Engineer: The target is an ester cyclase from Fulvivirga, with the sequence MTYNRLEANKELVIRFNREFLEQGDFSMLDQVIDPDFINRTPFHGSCNAESLVMFNRWLHESFNNIRIEMKEIVSEDDLVASRKLVKGTHSGNIPGHQAGEEACFQVMDFIRIHKGKCLEYWSVDDFKYELQYS

The starting minibinder is MSKEEKKIRKLARSVVRDLVEIGAKVKSPKIRKIIADELEILAELLDEETKEKIKELIKLLLKGDPESKKKFIKKKKALDKYLDKVDKKEQ

Predicted structure:
């Protein structure tokens, strides 16, 4: 029976979203990311864990009051799939958007878990930088 | 097509391959729906022929019955072969 493993995998992803992405806590990353981690949707040319650091730095520089609403999270075998809304207010760093303007975009992630840590990562969103900065 | 557009399309094709491979193996209808929504987004970045092939796969993925799964696997293989040609041509 793999029920406890499936729930643990979902909890890892929830923790990643709340602590790393929403709260901007970079110190927990090595607890949730496998040493052999690969980002299959690179950010600024990076496909290792540094891609997550660069994305999260960009996220918190571009938006204030980041709030992540987890709409759906499902695990099967070693895979966790999620659908979430990323909400915040523009800081003014993105052309075409004024400081204080509300933002809300949908992000869908697939994360493969290996021995309790994230090993493979795919992230597709409906905002701006989907695949444009790879 | 610009050099930047070629890079975006190449990456999108790579992600499509990965998601379709995952879709061929997962059982959960909820996961299949999430894959389908991601594929819809990615398909809009690609050429019309690739987009139409992806849309056909999405329909089969969402149905999920045994017959649709068999068709999905066949069309996944055909898409892979087609994308191999596209990737080679755009090198």
């Amino acid at each position: 029976m793999t029920y406890n493993r499936l729930e643990a995998n979902k909890e890892l992803v929830i923790r990643f979203n709340r602590e790393f992405l929403e709260q901007g806590d970079f110190s927990m990353l090595d607890q949730v990311i496998d040493p052999d981690f690969i980002n299959r949707t690179p950010f600024h040319g990076s496909c290792n864990a540094e891609s997550l650091v660069m994305f999260n730095r960009w996220l918190h520089e571009s938006f204030n009051n980041i709030r992540i609403e987890m709409k759906e999270i499902v695990s099967e075998d070693d895979l966790v799939a999620s659908r979430k809304l990323v909400k915040g207010t523009h800081s003014g760093n993105i052309p075409g958007h004024q400081a204080g303007e509300e933002a809300c975009f949908q992000v869908m992630d697939f994360i493969r878990i290996h021995k309790g840590k994230c090993l493979e990562y795919w992230s597709v969103d409906d905002f701006k930088y989907e695949l444009q900065y790879s | 097509m610009s050099k930047e557009e070629k890079k975006i399309r190449k990456l999108a094709r790579s992600v499509v391959r990965d998601l379709v491979e995952i879709g061929a193996k997962v059982k959960s209808p909820k996961i299949r729906k999430i894959i389908a929504d991601e594929l819809e987004i990615l398909a809009e970045l690609l050429d019309e022929e690739t987009k139409e092939k992806i849309k056909e796969l999405i329909k089969l993925l969402l149905k999920g019955d045994p017959e649709s799964k068999k068709k999905f696997i066949k069309k996944k293989k055909a898409l892979d072969k087609y994308l191999d040609k596209v990737d080679k041509k755009e090198q």

Analyst: Every structure and effect here comes from computational prediction, not measurement.

Engineer: Does D18F, in the binder's first helix, make it a better binder?

Analyst: No, it is predicted to be far worse. D18 lies against the target's W122 and hydrogen-bonds to it, whereas the mutant has no reliable placement. Phenylalanine cannot make that bond, and its ring may be too bulky here.

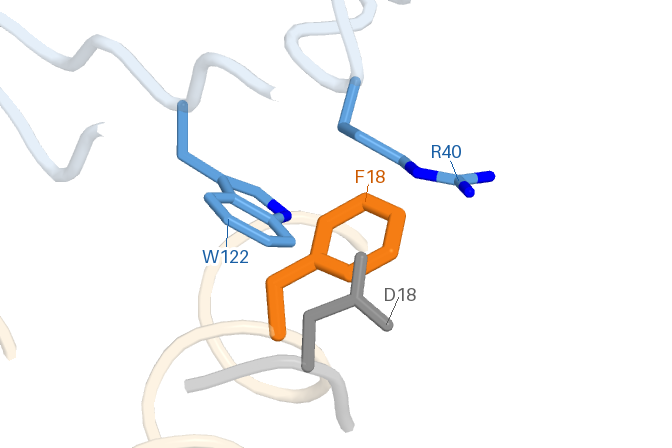
D18F beside the target's R40 and W122, with the old side chain in gray, the new one in orange and target residues in blue. These views use one predicted model apiece and draw its polar contacts as dashes; the description keeps to bonds found in a majority of the models.

Engineer: Does I22D, further along that helix, damage the interface?

Analyst: Yes, predicted binding suffers. I22 rests on the target's W122. The mutant sits differently, with its aspartate hydrogen-bonding to the target's Y129 but close to the negative D126. Lost hydrophobic contact and charge repulsion probably outweigh the new bond.

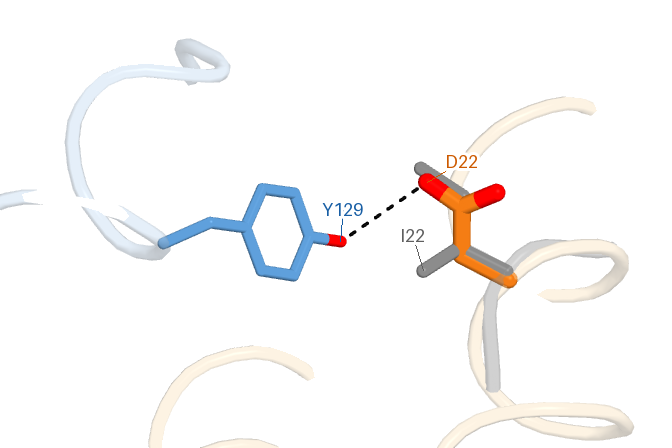
I22D near the target's Y129, with the old binder laid onto the new pose.

Engineer: Does E38K, in the second helix, leave affinity intact?

Analyst: No, predicted affinity drops sharply. E38 lies across the target's M108, F110 and V124, and with lysine the binding mode becomes uncertain. A longer, positively charged side chain may fit this hydrophobic patch poorly.

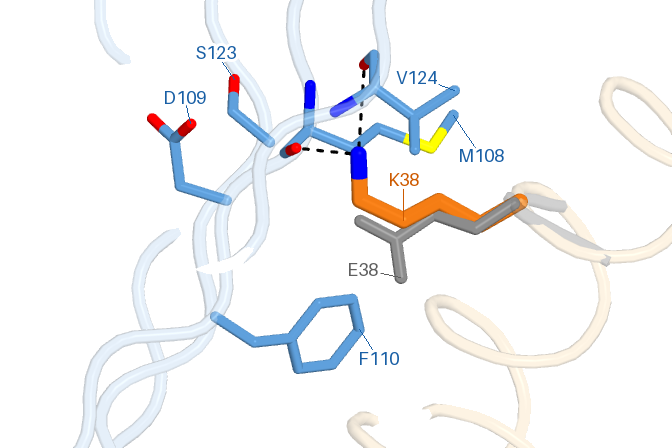
E38K with the target's M108, F110 and V124.

Engineer: Consider S28Y, in the loop between those helices. Does it raise, lower or preserve binding?

Analyst: It lowers predicted binding greatly, leaving no convincing complex. S28 hydrogen-bonds through its backbone to the target's E76. Tyrosine has the same backbone atoms, so I suspect its ring crowds the loop out of position.

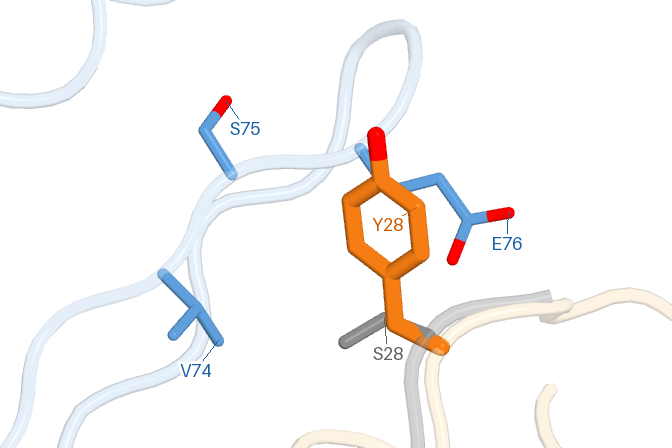
S28Y next to the target's V74, S75 and E76.

Engineer: Relative to the starting design, is L19R, in the first helix, tighter or looser?

Analyst: Looser, as modelled. L19 touches the target's F110. Arginine keeps that contact, reaches the target's W122 and hydrogen-bonds to the S123 backbone. However, binder V15 leaves target T41, and binder D37 leaves target M108. Those losses, and a charge among aromatic rings, may cost more than the bond returns.

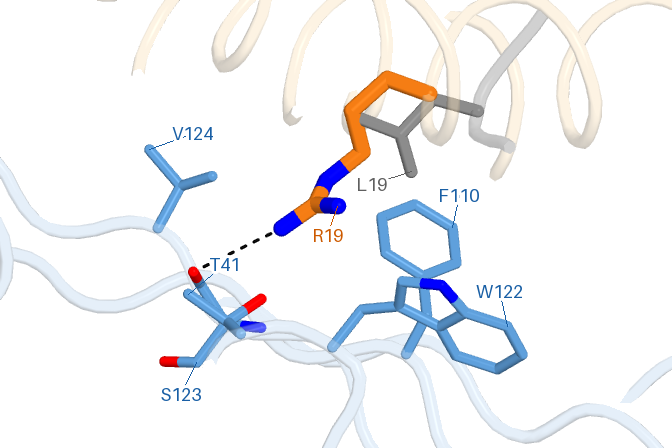
L19R among the target's F110, W122 and S123.

Engineer: What does V26Y/I31N do to affinity?

Analyst: It greatly reduces predicted affinity, and the binder finds no dependable position. V26, in the loop, only grazes the target's E76 and L79, while I31, in the second helix, covers V74, A81 and F110. Polar asparagine plausibly spoils that hydrophobic contact, but tyrosine's bulk could also be responsible.

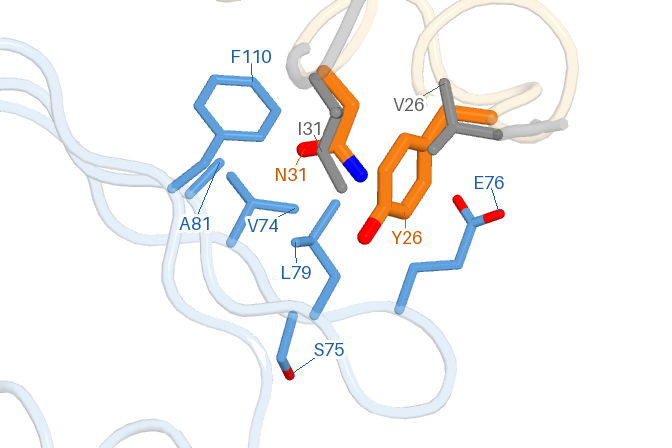
V26Y/I31N laid onto the earlier pose, near the target's V74, E76, L79, A81 and F110.

Engineer: Does V26T make a better binder?

Analyst: Yes, the prediction improves, and this replaces the start as the best design so far. Threonine is about valine's size, but its hydroxyl turns a glancing touch into a hydrogen bond with the target's E76, which likely steadies the loop. Binder I22 also gains target L79, while binder I31 trades target A81 for E76.

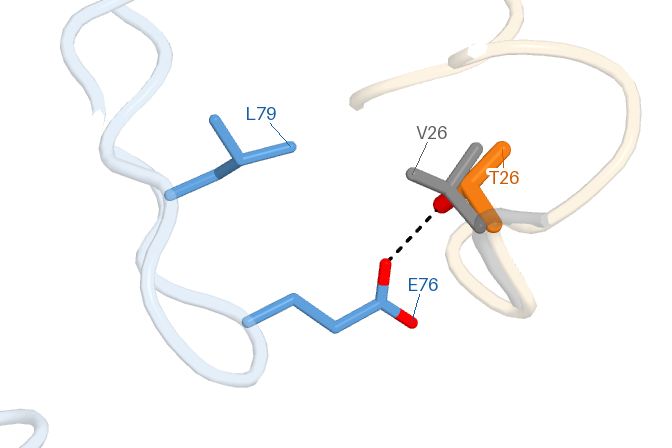
V26T beside the target's E76 and L79.

Engineer: Would K33Y/I41G, both in the second helix, damage the interface of that design?

Analyst: Yes, predicted binding suffers badly, with no trustworthy arrangement of the chains. Tyrosine removes K33's positive charge from beside the target's R83, which sounds helpful. But glycine removes the side chain I41 lays on the target's V124, D125 and D126, and tends to weaken helices. I suspect glycine, though the pair cannot be separated.

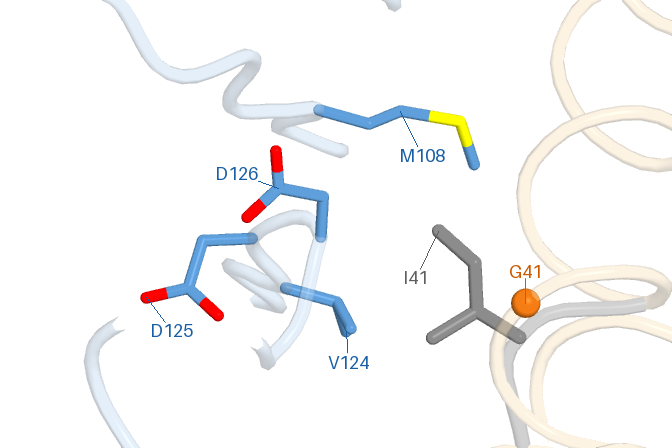
I41G with the target's V124, D125 and D126.

Engineer: Does V15Q, in the first helix, leave affinity intact?

Analyst: Predicted affinity actually rises a great deal, so V15Q joins V26T in the best design so far. Valine simply touches the target's T41. Glutamine hydrogen-bonds to both T41 and the target's S123 backbone, so its reach and amide group appear to bridge two parts of the surface. Binder K33 also no longer sits close to target R83.

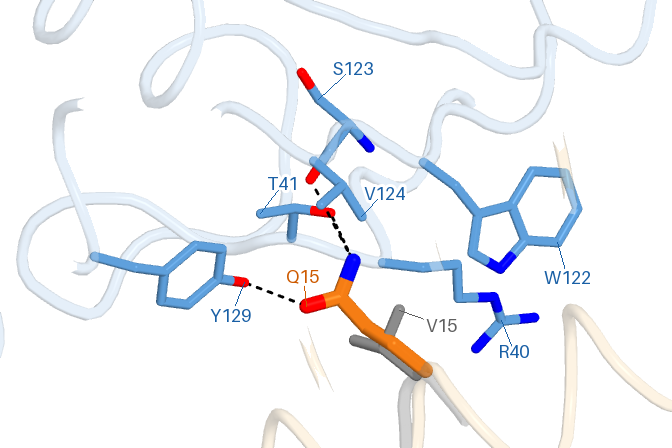
V15Q with the target's T41, W122 and S123.

Engineer: Consider L45R, in the second helix. Does it raise, lower or preserve binding?

Analyst: It preserves predicted binding, so the best design so far keeps leucine. L45 has no consistent target contact, while arginine reaches the backbone of the target's D125. A hydrogen bond at the edge may gain little over bonding to water.

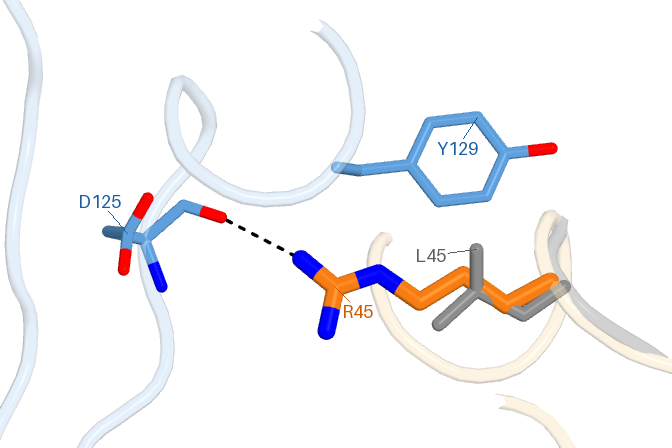
L45R near the target's D125 and Y129.

Engineer: Is L45R/K63I tighter or looser than the best design so far?

Analyst: Neither; predicted affinity is about equal, and the pair is not kept. R45 again bonds to the target's D125 backbone. Position 63, in the binder's third helix, makes no lasting target contact as lysine or isoleucine, which probably explains why it adds nothing.

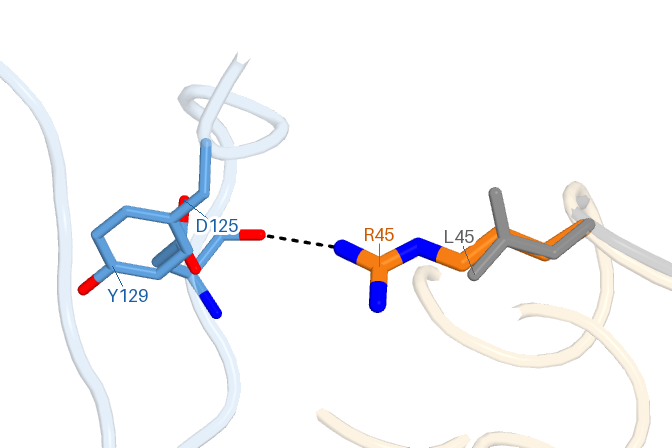
The L45R substitution of this pair, with the target's D125 and Y129.

Engineer: What does Q15Y/I22R do to affinity?

Analyst: It reduces predicted affinity steeply, and no clear bound structure emerges. Q15 supplies the hydrogen bonds to the target's T41 and S123, which a rigid tyrosine is unlikely to reproduce. I22 now rests on the target's L79 and F110, an unpromising place for arginine's charge. Either substitution could be the cause.

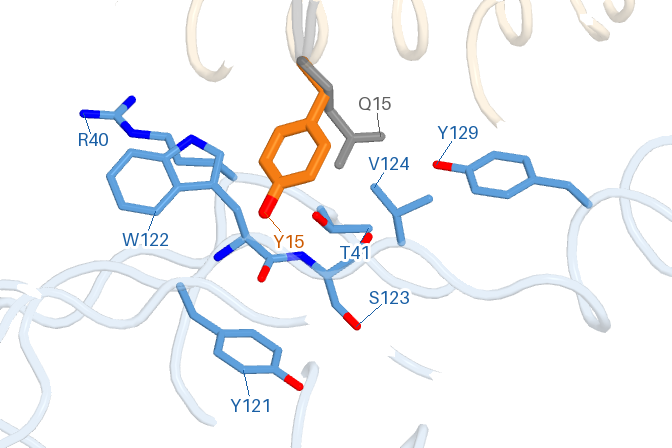
Q15Y near the target's T41 and S123, with the mutant laid onto the earlier pose.

Engineer: Does K30R/I34M, in the second helix, make a better binder?

Analyst: No, a worse one in the prediction. R30 keeps lysine's contact with the target's V74 and adds a salt bridge to E72. M34 keeps isoleucine's contacts with the target's A81 and M108, but exchanges F110 for E72 and S82. The binder shifts, and although its first helix picks up target F127, its Q15 loses both hydrogen bonds. That loss probably outweighs the local gains, whichever substitution drives it.

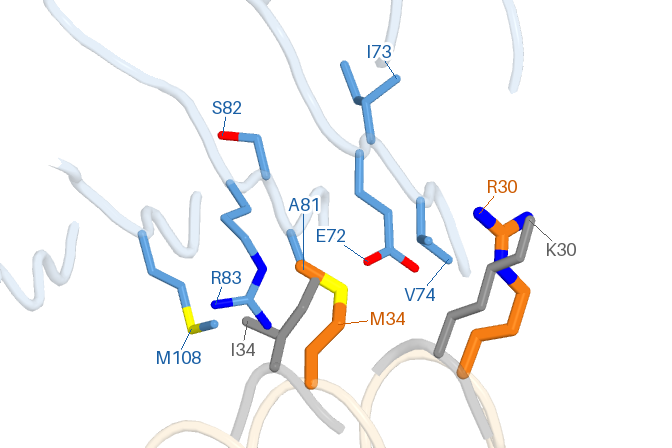
K30R/I34M with the target's E72, V74, A81, S82 and M108.

Engineer: Does K75R, in the fourth helix, damage the interface?

Analyst: No, binding is expected to hold, and the best design so far is unchanged. Neither side chain engages the target steadily and the charge stays positive, so little effect makes sense.

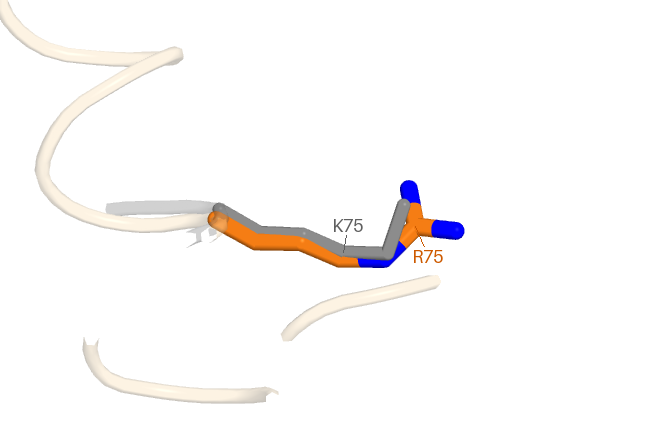
K75R, with no target residue close enough to draw.

Engineer: Does E38S/L45R leave affinity intact?

Analyst: Predicted affinity increases, and both substitutions enter the best design so far. Serine keeps glutamate's contacts with the target's F110 and V124, giving up M108, and R45 bonds to the D125 backbone. Nearby contacts rearrange: binder I22 moves from target L79 and F110 to W122, and binder I31 from F110 to A81. Since L45R alone makes no difference, E38S probably supplies the gain, though it may need the arginine. A small, uncharged residue may suit this hydrophobic patch better than glutamate or lysine.

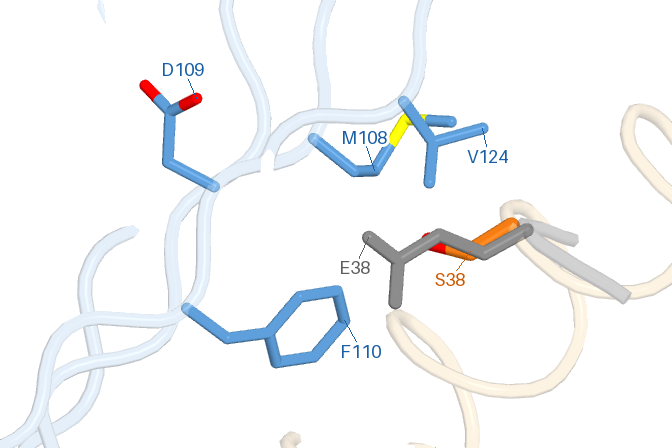
E38S against the target's M108, F110 and V124.

Engineer: Consider I34V. Does it raise, lower or preserve binding?

Analyst: It preserves predicted binding and is not carried forward. The shorter valine loses the target's S82 but still touches A81, M108 and F110, apparently enough hydrophobic cover. Salt bridges appear from binder K30 to target E72 and from binder D37 to target R83, without a net benefit.

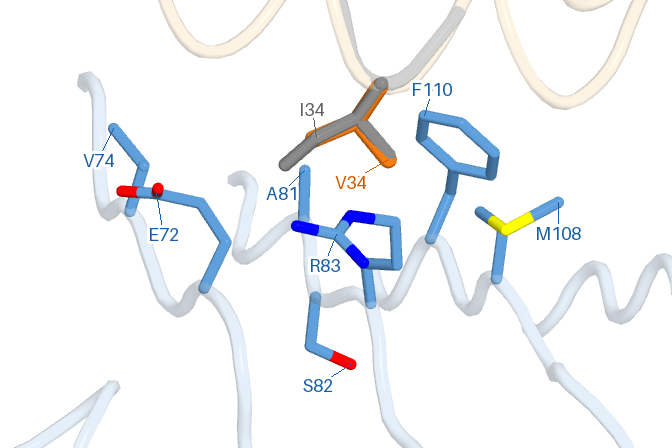
I34V with the target's A81, S82, M108 and F110.

Engineer: Which design comes out best overall?

Analyst: V15Q/V26T/E38S/L45R, which has a confidently modelled interface and is predicted to bind far better than the start. Its sequence is MSKEEKKIRKLARSQVRDLVEIGAKTKSPKIRKIIADSLEILAERLDEETKEKIKELIKLLLKGDPESKKKFIKKKKALDKYLDKVDKKEQ

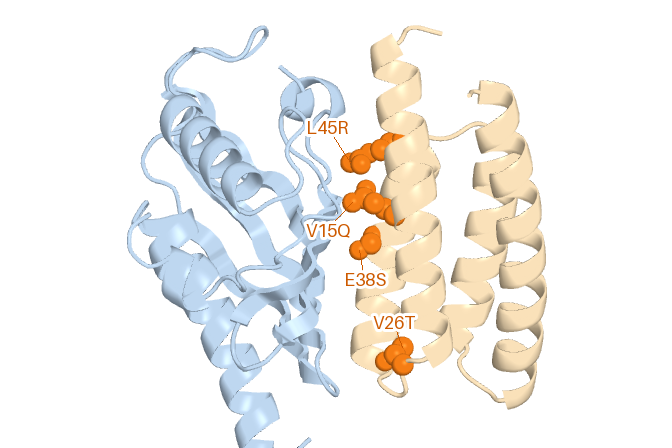
The final complex, with the target pale blue, the binder pale orange and the side chains that differ from the start as orange spheres.

Engineer: What does this target want from a binder?

Analyst: The predictions favor hydrophobic contact with its strands, flanked by well-placed hydrogen bonds. Binder L19, I22, I31, I34, I35 and I41 cover a surface including the target's V74, A81, M108, F110, W122 and V124. Valine also serves at binder position 34, and small, neutral serine is favored at 38, at least alongside R45.

For hydrogen bonds, they favor glutamine at binder position 15, bridging target T41 and S123, and aspartate at 18, facing target W122. In the loop, they favor threonine at 26 and serine at 28, with that side-chain hydroxyl at 26 and the backbone of 27 and 28 holding target E76.

They argue against aromatic rings at binder positions 18 and 28, aspartate at 22, arginine at 19 and lysine at 38. Mutants with tyrosine at 15 or 26, asparagine at 31 or glycine at 41 also fare poorly, though each carries a second substitution. Changes away from the interface offer little, and an extra salt bridge seems a poor trade if it displaces the bonds of binder Q15.